# A minibinder against a bacterial DUF1858 protein

## The starting design and how it sits

Our target is a bacterial protein containing a DUF1858 domain, and our binder is a helical miniprotein of 94 residues.

Here is the target: MINKDIYIEDFVNEYPFSVKYLMEKGIKCIMCGEPIWGTLEEAAKEKSFDDEKINEFVKELNEIANN

And here is the starting design: SMEERKRAINQAASSIAISLVRWAERAIKKAGGDPEAKQRIVANARDGMRDGLNVLRDVARELGVDPKDVLSDARINRIVDSGTDYLEKKAAAQ

Everything you will see is computed rather than measured, so read each change in binding as a prediction from modeled structures.

The binder lays helices 1 and 3 against a target loop running from G33 to G38. Binder residues A17, I18, V21 and Y86 pack around that loop's W37, and S82 hydrogen-bonds to it. The binder's I18 and I79 rest on target P35, and its R75 reaches the backbone of target G33. Salt bridges join binder R22, R78 and K90 to target D10, E34 and E42, respectively.

Each step edits the working design, meaning the best so far, and is compared with it.

## Around the target's W37 loop

We begin on helix 1 with I18→N. With this edit in place, the binder is predicted to bind about as well as before. Isoleucine packs on target E9, P35 and W37. Asparagine loses P35 but hydrogen-bonds to the backbone of target I36, and binder S82 now packs on W37 too. These changes may cancel out, and we keep isoleucine.

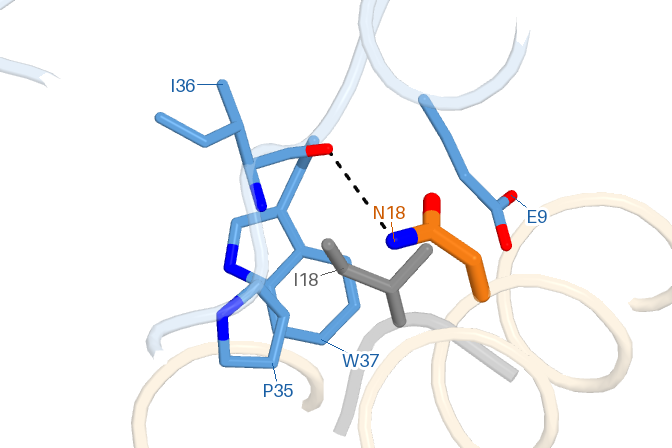
The I18→N edit beside target E9, P35, I36 and W37, with the old side chain gray, the new one orange and the target blue. Only one of the repeated predictions is pictured each time, with dashes for its possible hydrogen bonds; the text follows the consensus of the predictions, so the two can differ.

Next come S14→V, R75→Y and G83→I. What they do to predicted binding is weaken it. The variant has no reliable pose, so we reason from the old one. There, R75 bonds to target G33, S14 grazes G33 through P35, and G83 grazes W37. Added bulk could crowd the loop, but we cannot single out an edit.

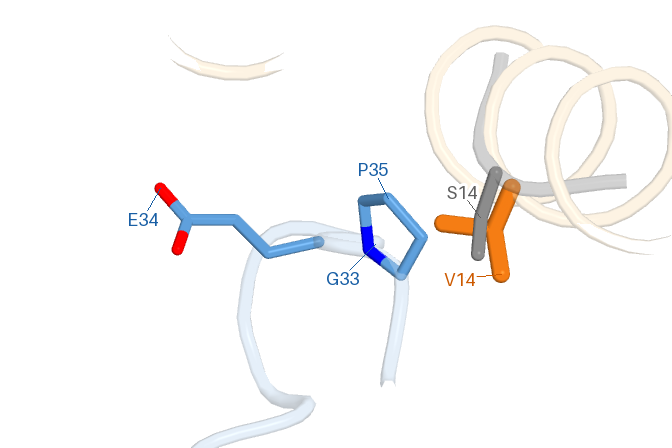
S14→V near target G33, E34 and P35, overlaid on the earlier pose.

Now take A17→L, R22→D and Y86→D. This variant comes out with lower predicted affinity. Its placement is uncertain, but the chemistry is suggestive. R22 packs on target Y7 and pairs with target D10, which an aspartate would repel. A17 and Y86 both pack on target W37, whose ring probably makes a poor neighbor for the other new aspartate.

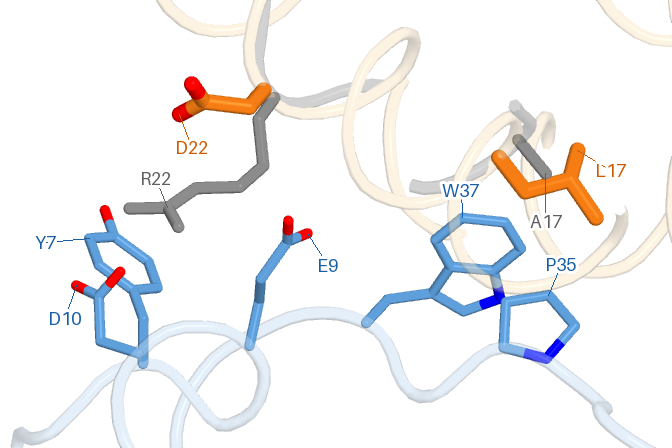
R22→D and A17→L on the earlier pose, with target Y7, E9, D10, P35 and W37.

Over on helix 2, we try M49→L. The modeled binder holds on about as well, though its pose is in doubt. Methionine only brushes target W37, so another hydrophobic residue may make little difference. We keep M49.

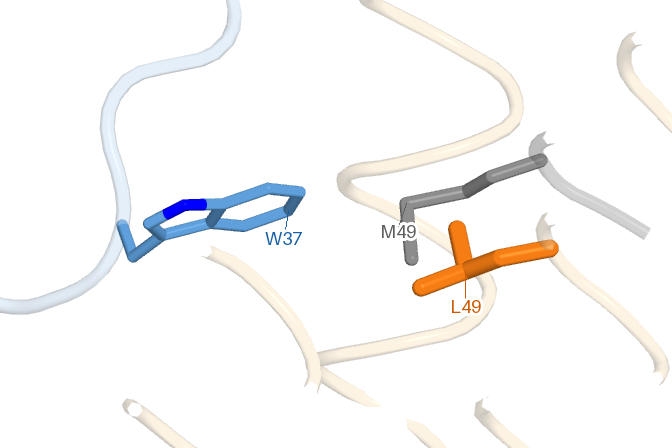
M49→L near target W37.

Back on helix 1, the edit is A17→M. Its predicted effect is to leave binding roughly as it is. Both residues pack on target W37, and the longer side chain finds no new partner. Alanine stays.

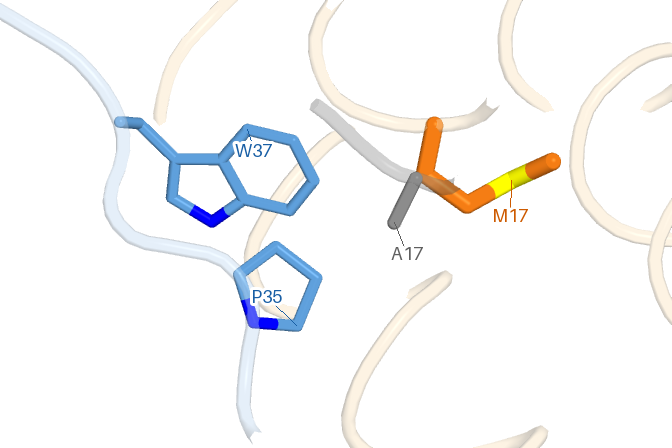
A17→M beside target P35 and W37.

On helix 3, R75→E reverses a charge. The prediction is that affinity is about preserved. The hydrogen bond to the backbone of target G33 disappears and glutamate makes no lasting contact, while binder S82 gains packing on target W37. That bond seems dispensable in this design, but with no gain we keep arginine.

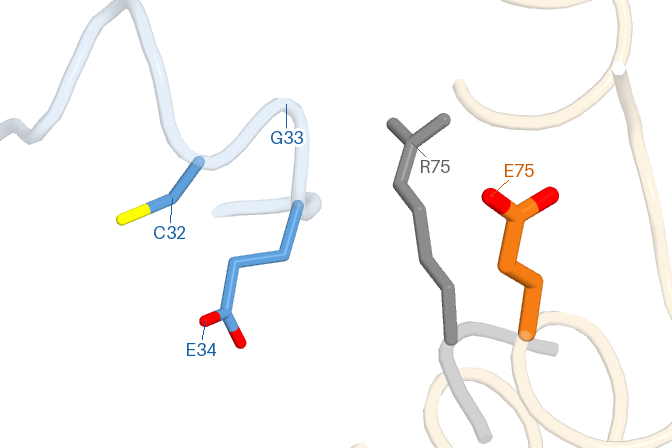
R75→E beside target C32, G33 and E34.

The next step combines V21→F, G83→W and Y86→G. With these in place, we expect the binder to bind worse. All three original residues border target W37. No dependable pose emerges, but two new rings may crowd the tryptophan, while glycine removes a ring that packs on it and could loosen helix 3.

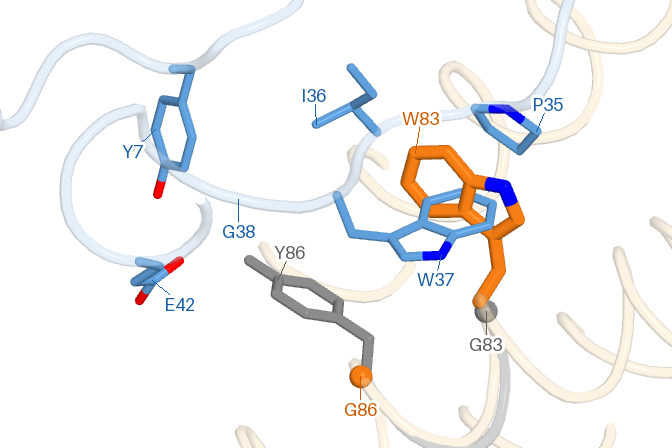
G83→W and Y86→G on the earlier pose, near target Y7, P35 through G38, and E42.

Then we have I18→M, V21→F and K90→N. Together they weaken computed binding. Again the placement is unclear. I18 and V21 both pack on target W37, and K90 pairs with target E42. Crowding at the tryptophan or loss of the salt bridge could be responsible, and this step cannot separate them.

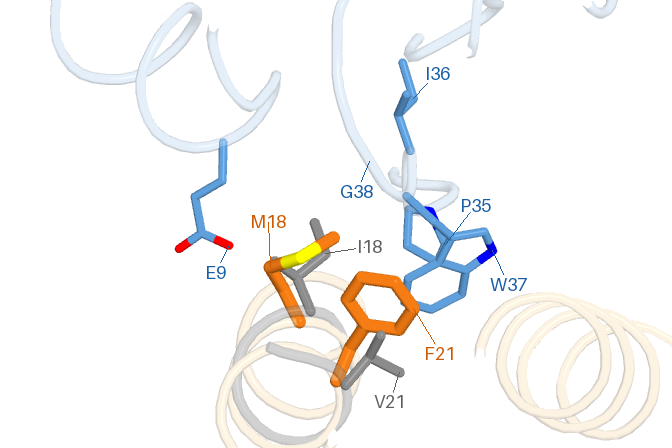
I18→M and V21→F on the earlier pose, with target E9 and P35 through G38.

Now I18→T goes in alone. This variant reads as roughly neutral for predicted affinity, with an uncertain pose. Threonine is branched like isoleucine but smaller and more polar. We cannot tell whether the packing on target E9, P35 and W37 survives, and isoleucine remains.

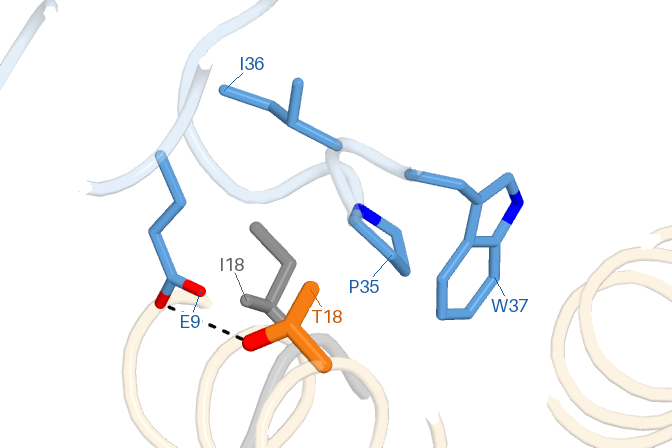
I18→T beside target E9, P35, I36 and W37.

Along helix 3, we make R78→K, S82→I and G83→V. The resulting binder is predicted to bind worse. Lysine keeps the charge that pairs with target E34, but isoleucine cannot make serine's hydrogen bond to target W37, and valine adds bulk beside that ring. Without a trustworthy pose, these remain possible explanations.

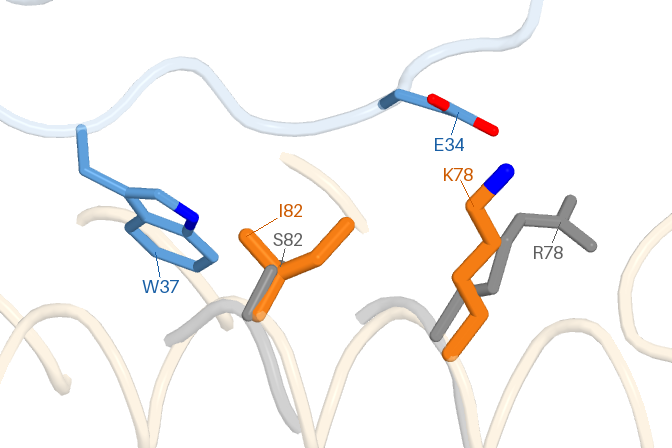
S82→I and R78→K on the earlier pose, with target E34 and W37.

The next edits are I18→M, R75→K and Y86→F. What they do to predicted binding is strengthen it greatly. M18 keeps isoleucine's contacts with target E9, P35 and W37 and also reaches I8 and I30, perhaps because it is longer and more flexible. K75 bonds to the backbone of target C32 and packs on G33, while F86 stays on W37 but leaves G38.

Binder R7, N10 and S14 now pack on target M31, G33 and I30, respectively, although binder R78 loses its salt bridge. The broader packing plausibly explains the gain, but the credit belongs to the trio, especially since M18 also appears in an earlier, weaker variant. All three edits enter the working design.

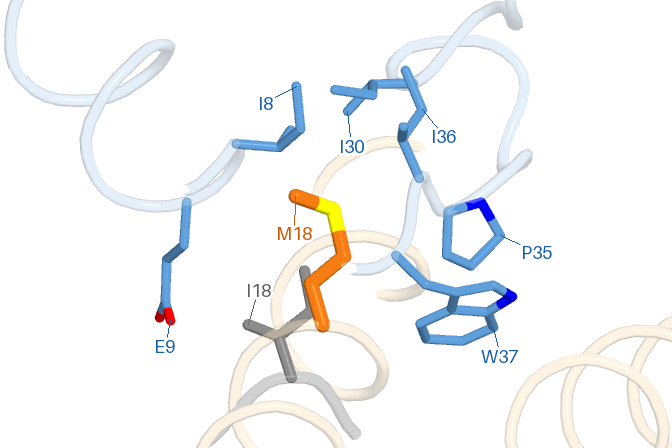
I18→M among target I8, E9, I30, P35, I36 and W37.

## Target Y7 and the neighboring tryptophan

Further along helix 1, we try E25→L. This variant has sharply lower predicted affinity and no reliable pose. E25 sits near the like charge of target E42, so you might welcome its removal. But it also packs on target Y7 and hydrogen-bonds to it. Leucine cannot make that bond, which may matter more than the repulsion.

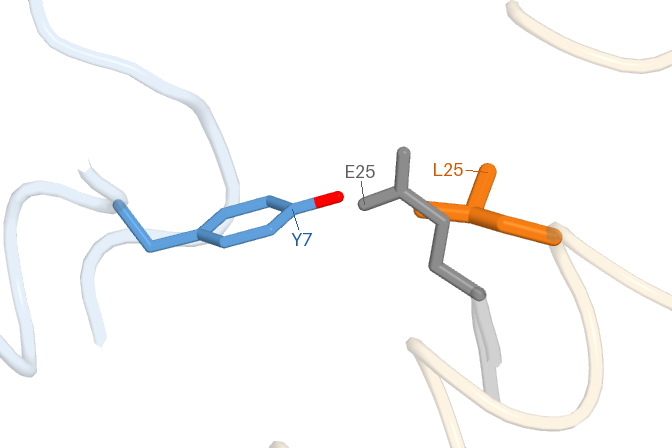
E25→L beside target Y7.

Next are A17→M, V21→A and S82→P. With these in place, the modeled binder binds far worse and cannot be placed with confidence. All three original residues pack on target W37. A17→M alone was neutral in the starting design, so suspicion leans toward the others: alanine offers less packing, and proline removes a hydrogen bond and may kink helix 3.

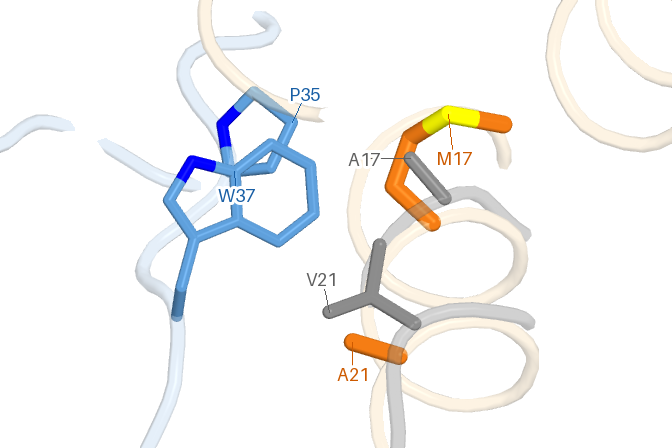
A17→M and V21→A on the earlier pose, with target P35 and W37.

Then come N10→S, E25→A and F86→P. They weaken predicted binding severely. N10 packs on target C32 and G33, E25 bonds to target Y7, and F86 packs on target W37. The new pose is unresolved, but all three contacts are at risk, and proline again suits a helix poorly.

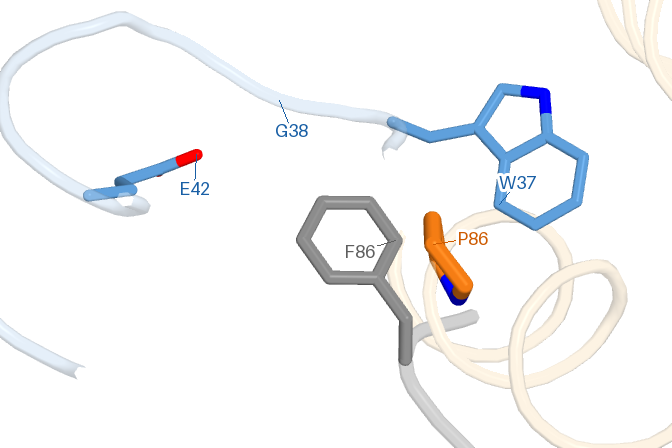
F86→P near target W37, G38 and E42.

## Target I30, M31 and the interface rim

Toward the start of helix 1, the edit is Q11→Y. The prediction is a plain rise in affinity. Glutamine only skims target V19, I30 and M31, whereas tyrosine packs on I30 and M31. A broad ring probably covers these hydrophobic side chains better than an amide does. This edit stands alone, so it earns the credit, and we carry it forward.

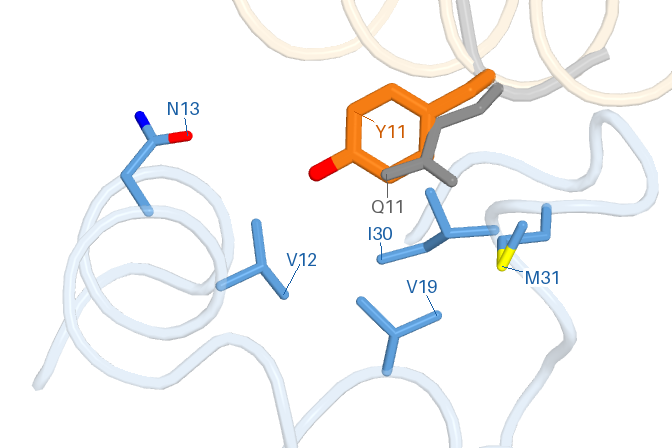
Q11→Y near target V12, N13, V19, I30 and M31.

Now consider S19→T, V21→L and K75→L. With this set, the binder is expected to bind far worse. S19 bonds to target E9, V21 packs on target W37, and K75 bonds to the backbone of target C32. Leucine cannot replace that last bond, and the other edits add bulk at existing contacts. With no firm pose, the cause stays open.

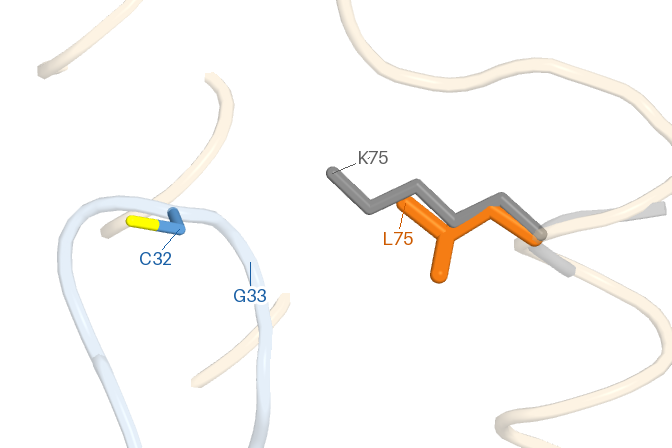
K75→L on the earlier pose, beside target C32 and G33.

We turn to R7→K, Y11→F and K90→F. Their computed effect is to strengthen binding. F11 still packs on target I30 and M31, so the tyrosine hydroxyl seems unnecessary. K7 has less contact with M31 than arginine does, and F90 gives up the salt bridge to target E42, merely grazing Y7.

Elsewhere, binder R26 gains a salt bridge to target D10, K29 bonds to target Y7, and R22 trades a salt bridge with target E9 for packing. The edited residues' own contacts do not explain the gain, though these shifts may. We keep all three edits.

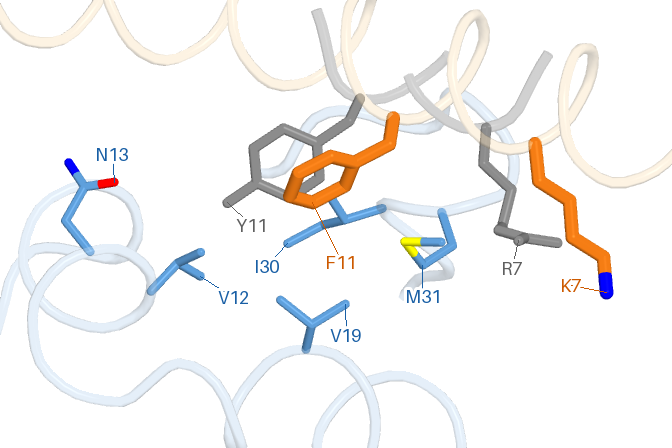
Y11→F and R7→K near target V12, N13, V19, I30 and M31.

## The complex as a whole

That variant is our best overall, with a confidently modeled interface and far better predicted binding than the start. It carries R7→K, Q11→F, I18→M, R75→K, Y86→F and K90→F.

Here is its sequence: SMEERKKAINFAASSIAMSLVRWAERAIKKAGGDPEAKQRIVANARDGMRDGLNVLRDVARELGVDPKDVLSDAKINRIVDSGTDFLEKFAAAQ

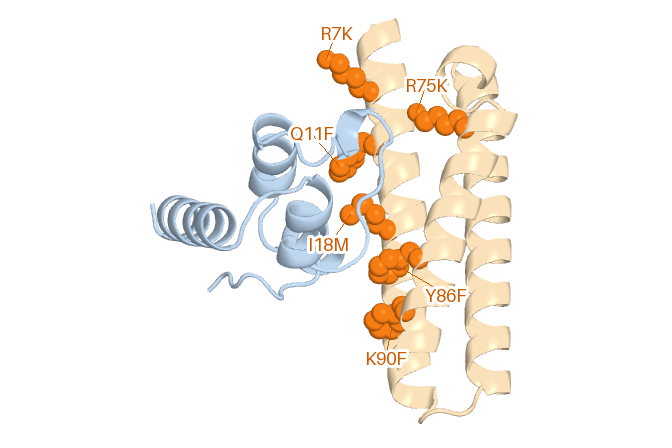
The whole final complex, with the target pale blue, the binder pale orange and the side chains that differ from the start as orange spheres.

## What this target wants

The predictions favor a close-fitting, mostly nonpolar cradle for target P35 and W37, made from binder A17, V21, I79 and F86, with S82 supplying a hydrogen bond. They favor extending that surface with a flexible M18 toward target I8 and I30, and an aromatic ring at binder position 11 over target I30 and M31. Binder N10, S14 and K75 line the stretch from target I30 to P35, the last two bonding to its backbone.

On the polar side, the favored design has S19 facing target E9, positive R22 and R26 facing target D10, and E25 and K29 beside target Y7. The salt bridges to target E34 and E42 appear expendable.

The clearest predicted warning is against replacing binder E25 with leucine. The models also disfavor combinations that resize V21, enlarge G83, reverse the charge of R22, strip the ring from position 86 or put proline in helix 3. Those edits only ever come in groups, so treat each as a caution.